# Nanobody mutations against a VapC family toxin

The target is a type II toxin-antitoxin system VapC family toxin from Cyanophyceae.

Target sequence: MSYVTTWCVITEACHILLKRTGTNAQQTFIHSLEIGAFEVFDLKVQDGKRISELMNQYSSLPMDLADASLIILAEHLGHGRILSVPAIKINHSVKRQKEE

Starting nanobody, numbered sequentially: QVQLVESGGGLVQAGGSLRLSCAASGSLDNIYSEGWYRQAPGKQRELVATIKSSGTIEYADSVKGRFTISRDNAKNTVYLQMNSLKPEDTAVYYCRHVLLGRYAVIIYWGQGTQVTVSS

Modelled complex:
């Protein structure tokens, strides 16, 4: 099992952690990326059109950039691309903080 | 927790058929796609076939017309029917599930099943 996320989601997590918990929590979360808790997928400029389509399609939710970025990642993986071999280890403590 | 278990591999003569199964143990939520990959010795793991939860199917060019991916939702199982097998199809075959989580995409791999096609 491995987890893949996007810099858009990481930015949102850091914003929440800084505002609700403080600098130490944000730094701990960033350290978890350094030790490979998540693999990170980079969006490209070419993804902008699809992002805009998704935001428009789901405007009633609404869908933010972080949400759209995960769907772009899933669409990329659904076309058979391989992002990670071997598997990524998980940092459960950082994940719990974001959920609060 | 989810475990993926492949089965149905083995030794078969060229021109023969095999059916691979990938059974998921445990509950799978928010499945985006399921697929089969293969890895021959000394080569990179490559796509064979994928099926999205929407029903969209994609095949590698090398297997189109010979392989068929399908899903049995009641059994939580994905199949790969392999017909007209060639020695070039010899590899370890892996199933992969891609789930859309709230904060990440989650990837599960099976342990693999060996397929050997003799000439």

All structures and binding outcomes here are predictions from modeled interfaces, not measurements.

## V98F

V98F, in CDR3, is predicted to destabilize the complex. Val98 rests against Leu77 on a target helix, while the phenylalanine version has no reliable pose. A rigid ring may be too bulky here.

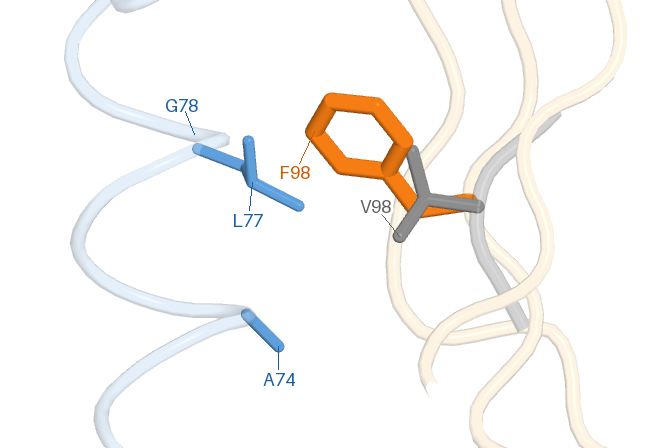
V98F near target Ala74, Leu77 and Gly78, with the old side chain gray, the new one orange and target residues blue. Only one of the repeated predictions is pictured each time, with dashes for its possible hydrogen bonds; a bond that most other predictions lack is treated as absent in the text.

## V105P

With V105P in CDR3, the prediction is a less stable complex. Val105 hydrogen-bonds backbone to backbone with the target's strand residue Val4 and contacts its helical Leu73, Ala74 and Leu77. The variant cannot be placed confidently, plausibly because proline lacks the amide hydrogen used in strand pairing.

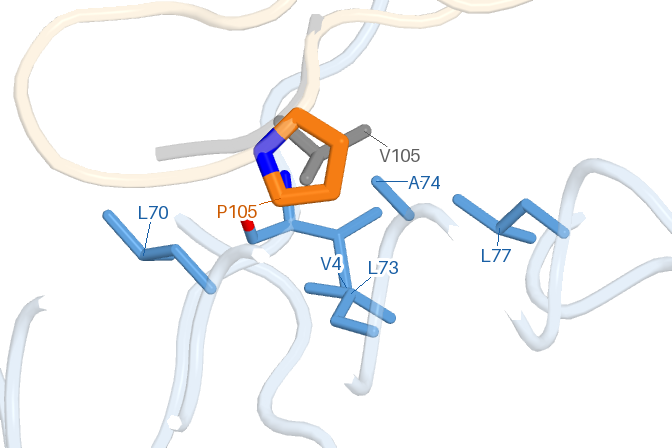
V105P laid onto the earlier pose, near target Val4, Leu73, Ala74 and Leu77.

## Y103K

Y103K, also in CDR3, leaves predicted stability about the same. Tyr103 makes a backbone hydrogen bond to target Thr5 and leans on Lys98. In a different pose, lysine forms salt bridges with target Glu12 and Asp64 and touches Pro86. The new contacts apparently only offset the old, so the starting design remains the running best.

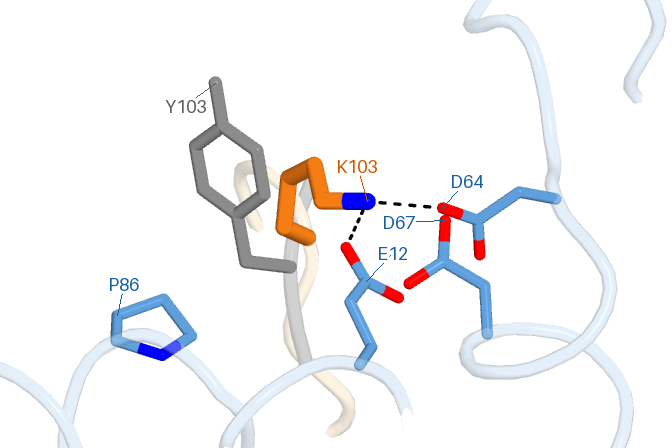
Y103K near target Glu12, Asp64 and Pro86, with the old binder laid onto the new pose.

## I106V

Shortening this CDR3 residue with I106V has little predicted effect on stability. Valine covers target Met1 and Tyr3 as isoleucine does, although binder Lys52 loses touch with target Gly78. The extra carbon seems dispensable, but Ile106 stays.

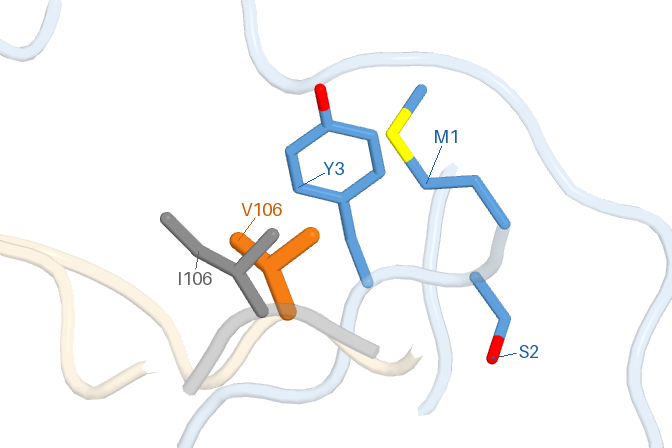
I106V beside target Met1, Ser2 and Tyr3.

## I106L

I106L is predicted to destabilize the complex. Isoleucine's fit against target Met1 and Tyr3 gives way to an uncertain pose. Isoleucine and valine both branch at the beta carbon, which favors an extended strand, and leucine does not, so shape may matter more than size.

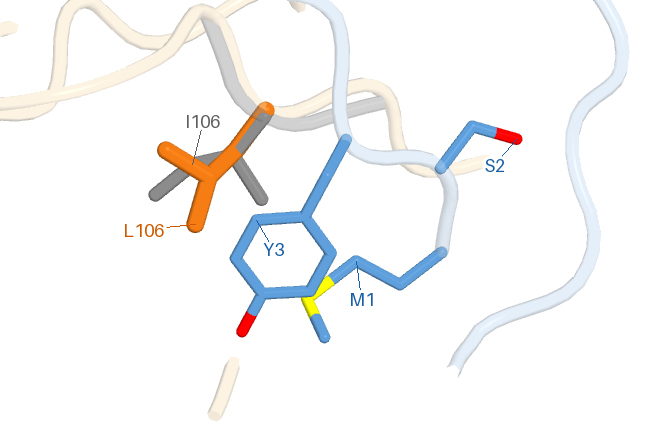
I106L beside target Met1, Ser2 and Tyr3.

## I107E

The CDR3 mutation I107E lowers the predicted stability of the complex. Ile107 pairs its backbone with target Ser2 and lies against Val4 and Leu77. No dependable pose emerges with glutamate, whose charge would probably be costly to bury among these nonpolar groups.

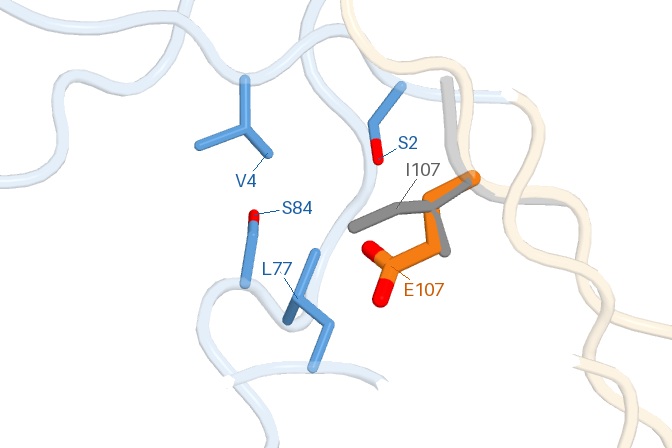
I107E laid onto the earlier pose, near target Ser2, Val4 and Leu77.

## E58D

Predicted stability is essentially unchanged by E58D in CDR2. Glu58 only grazes target Gly78 and His79, and the shorter aspartate makes no lasting contact. Binder Tyr32 and Lys52 also leave target Gly78, and Tyr37 loses its hydrogen bond to target Gly80, without evident cost. Glu58 is retained.

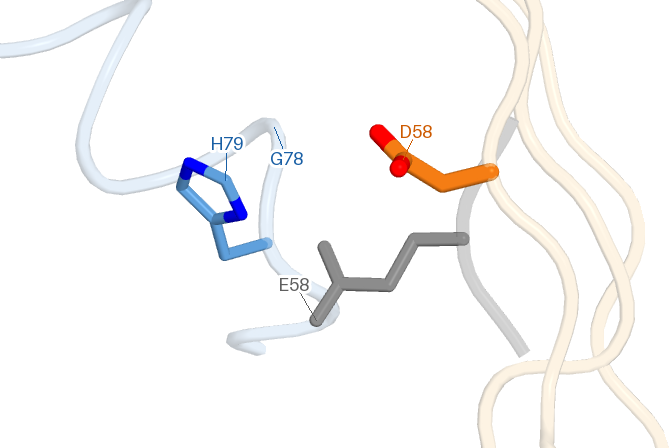
E58D near target Gly78 and His79.

## G101R

G101R, in CDR3, is predicted to make the complex less stable. Gly101 just brushes target Leu70, and the arginine design has no convincing pose. So faint a contact doesn't explain the loss, though the loop may need glycine's backbone freedom.

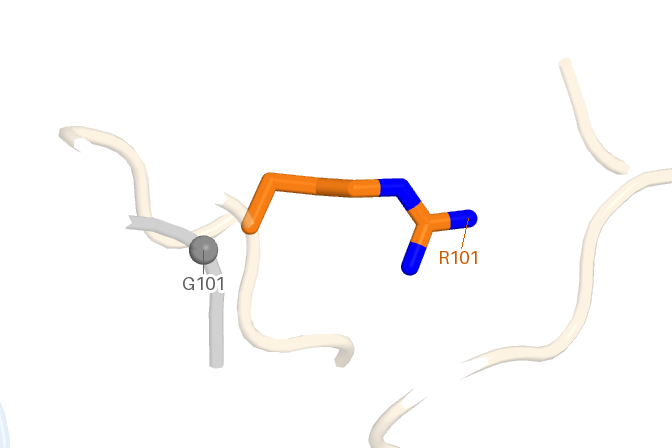
G101R laid onto the earlier pose, with no target residue close enough to draw.

## R96D

Reversing a charge at the base of CDR3 with R96D is predicted to destabilize the complex. Binder Arg96 hydrogen-bonds to the backbone of target Leu77 and Arg81, around the end of a helix. Aspartate leaves the pose unresolved, presumably because it is short and cannot donate to backbone carbonyls. The starting design is still the running best.

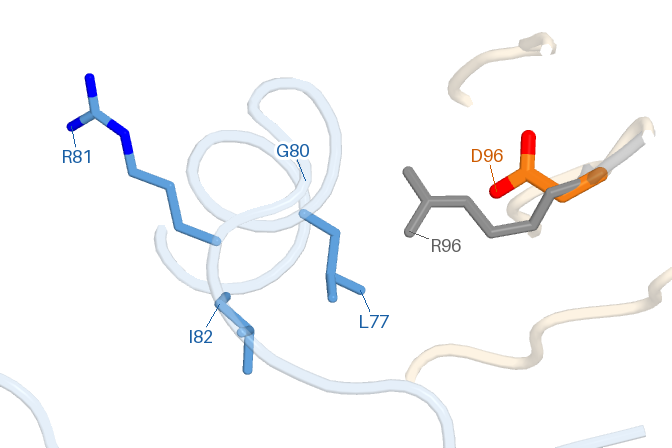
R96D near target Leu77, Gly80 and Arg81.

## Y103W

Y103W is predicted to stabilize the complex. Tryptophan keeps tyrosine's backbone bond to target Thr5 and its contact with Lys98, and the larger ring also reaches Val9 and Glu12. The pose shifts: binder Tyr32 takes over from Tyr37 at target Gly80 and Ile82, and binder Lys52 hydrogen-bonds to the target's Gly78 backbone. Broader coverage by the ring is a likely contributor. This becomes the running best.

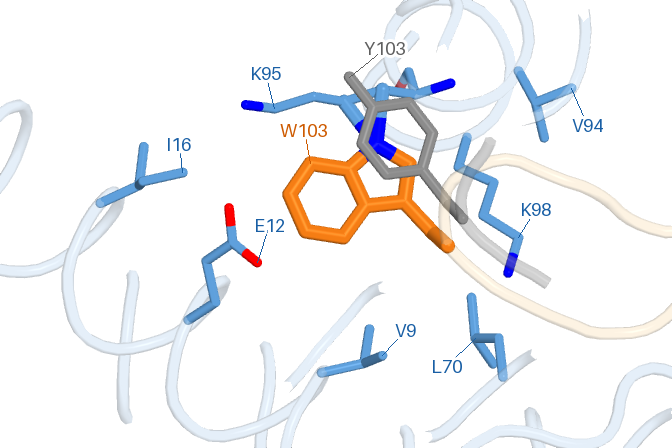
Y103W among target residues including Val9, Glu12 and Lys98.

## A104F

Next door, A104F raises the predicted stability of the complex. Alanine touches target Tyr3 and Phe38, and phenylalanine extends this to Thr5 and Phe29, apparently filling spare room in an aromatic patch. Binder Trp103 also gains target Leu17 and Phe29. The gain comes despite binder Arg102 approaching the similarly charged target Arg20, and Lys52 losing its packing against target Gly78. Phe104 joins Trp103 in the running best.

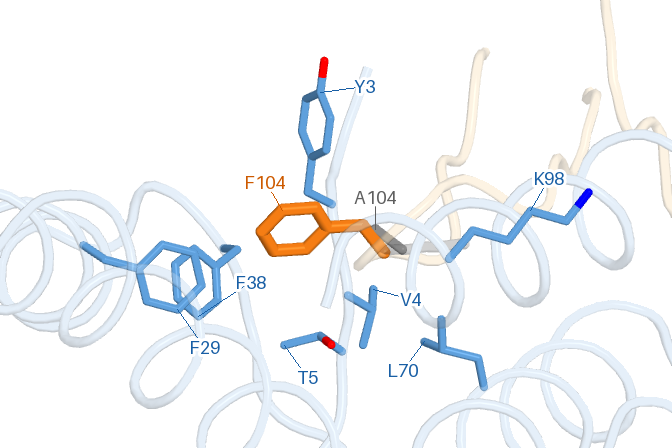
A104F near target Tyr3, Thr5, Phe29 and Phe38.

## R102Y

R102Y, in CDR3, makes no appreciable difference to predicted stability. It removes the positive charge near target Arg20, and tyrosine settles against target Lys95. That repulsion may have been mild, and Arg102 stays.

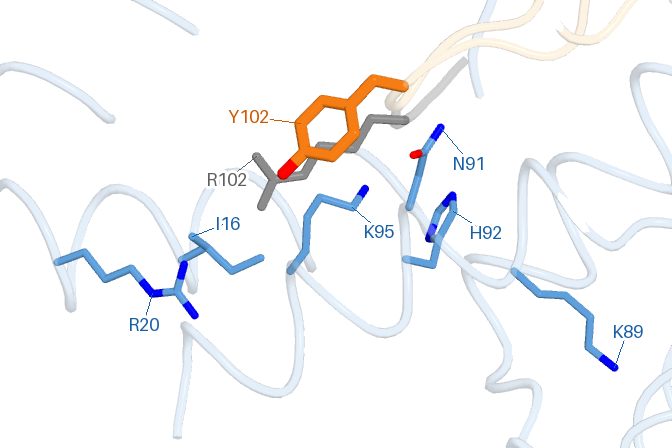
R102Y near target Arg20 and Lys95.

## S54D

In CDR2, S54D is predicted to stabilize the complex. Serine has no persistent partner, whereas aspartate contacts Ile82 in a target loop and hydrogen-bonds to the backbone of Leu83. Carboxylates accept bonds from backbone amides well, which may help anchor CDR2. Binder Lys52 now meets target Gly80 and Ile82, Val98 touches target Leu77, and Arg102 moves away from target Arg20. Asp54 is carried forward.

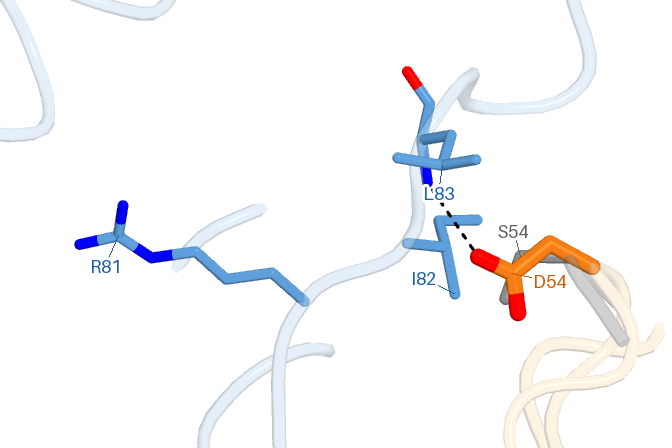
S54D beside target Arg81, Ile82 and Leu83.

## Y32H

The CDR1 mutation Y32H is predicted to destabilize the complex. Tyr32 spans target Ala74, Glu75, Gly78 and Ile82 and hydrogen-bonds to the Gly80 backbone. Histidine touches only Ala74 and Ile82, bonding to the Ala74 backbone instead. Binder Lys52 and Asp54 slip off target Ile82, and Tyr37 off His79, so the smaller ring may support its neighbors less well. Tyr32 stays.

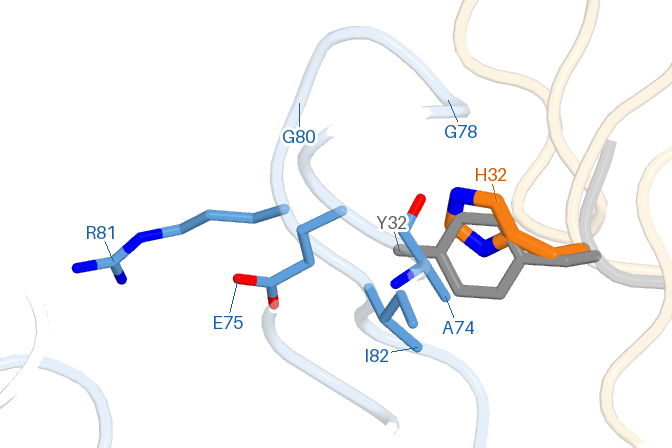
Y32H near target Ala74, Glu75, Gly78, Gly80 and Ile82.

## D29F, S33A and V98L

Together, D29F and S33A in CDR1 and V98L in CDR3 are predicted to stabilize the complex. Binder position 29 has no steady contact before or after, Ala33 drops serine's faint touch on target Gly78, and Leu98 meets target Leu77 as valine does. Leucine's flexibility may let it fit where phenylalanine seemingly could not.

Elsewhere, binder Lys52 packs against target Gly78 and bonds to its backbone, and Asp54 adds a bond to the target's Ser84 backbone. Binder Tyr32 gives up target Glu75, Gly78 and Gly80. No single mutation can be credited, and all three enter the running best.

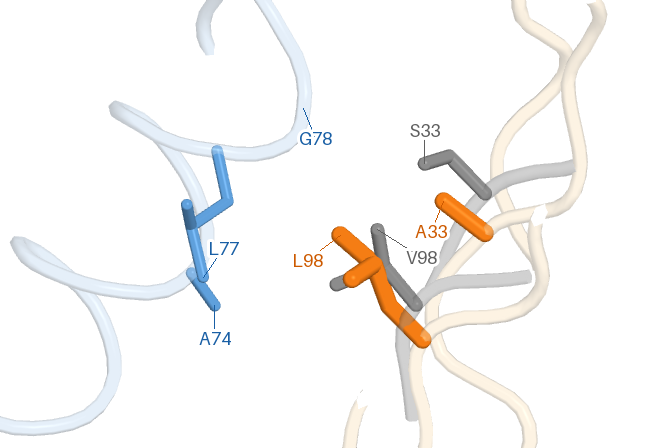
V98L and S33A near target Ala74, Leu77 and Gly78.

## R96P

R96P is predicted to destabilize the complex severely. Binder Arg96 bonds to the target's Leu77 backbone, while proline makes no sustained contact. Binder Lys52 and Asp54 lose target Ile82, and Lys52 its packing on Gly78, although Trp103 gains target Glu12 and Phe104 gains Val4. Like aspartate, proline cannot replace arginine's long hydrogen-bond donor, and it may also distort the base of CDR3. Arg96 stays.

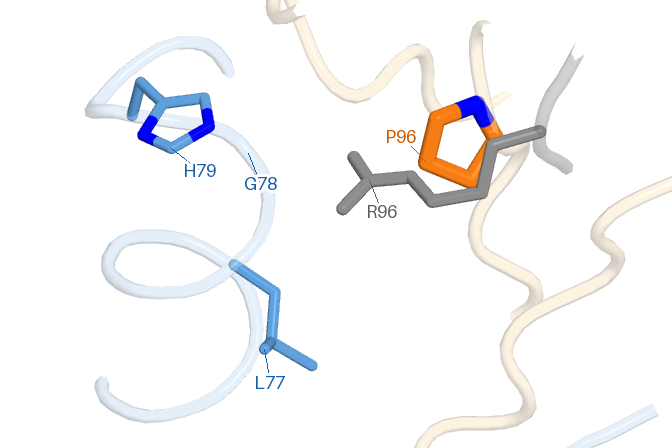
R96P near target Leu77, Gly78 and His79.

## F104L

With F104L, the complex is predicted to lose stability. Leucine holds target Tyr3 and Phe38 but not Thr5 or Phe29, much like the original alanine. Binder Trp103 loses target Leu17 and Phe29, and Val105 loses Leu70, while Ile107 gains Val4. The patch seems to need a ring's reach as well as hydrophobicity, so Phe104 stays.

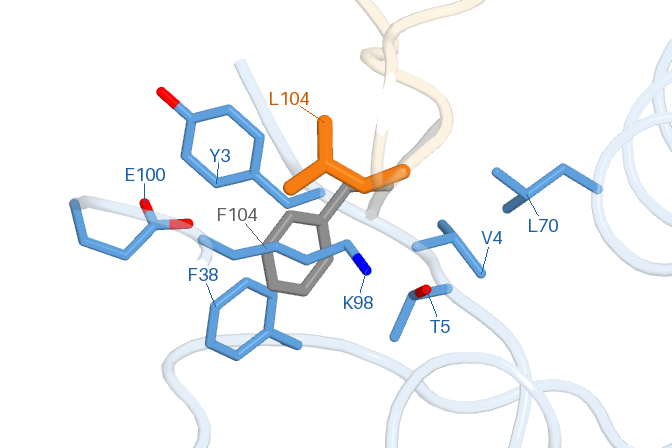
F104L near target Tyr3, Thr5 and Phe38.

## What this target wants

The best design overall carries D29F, S33A, S54D, V98L, Y103W and A104F. It has a confidently modeled interface and is predicted to form a far more stable complex than the starting nanobody.

Final sequence: QVQLVESGGGLVQAGGSLRLSCAASGSLFNIYAEGWYRQAPGKQRELVATIKSDGTIEYADSVKGRFTISRDNAKNTVYLQMNSLKPEDTAVYYCRHLLLGRWFVIIYWGQGTQVTVSS

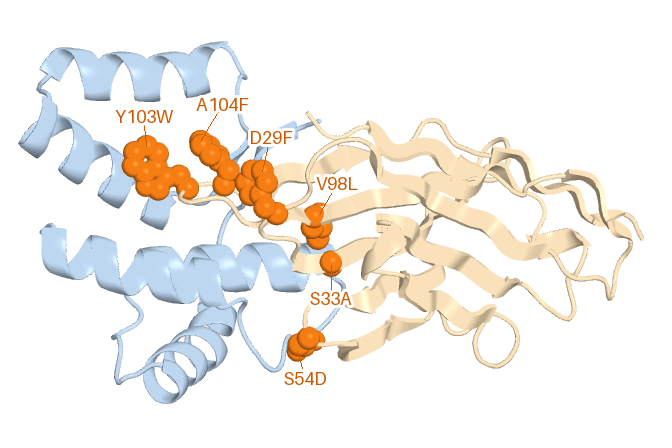
The final complex, with the target pale blue, the binder pale orange and the mutated side chains as orange spheres.

The predictions favor a CDR3 that runs along the target's first strand, with backbone bonds from binder positions 103, 105 and 107 to target Thr5, Val4 and Ser2. Large aromatics do best at 103 and 104: tryptophan toward target Val9, Leu17 and Phe29, and phenylalanine among Tyr3, Phe29 and Phe38. Binder positions 105 to 107 suit nonpolar, beta-branched side chains, and 98 suits an aliphatic one against target Leu77.

Around target residues 77 to 84, the models favor hydrogen bonds to the backbone from binder Arg96, Lys52 and Asp54, with Tyr32 lying against target Ala74 and Ile82.

They disfavor proline or aspartate at binder position 96, proline at 105, glutamate at 107, leucine at 104 or 106, phenylalanine at 98, arginine at 101 and histidine at 32. New salt bridges at 103, or removing a like charge at 102, bring no predicted gain by themselves.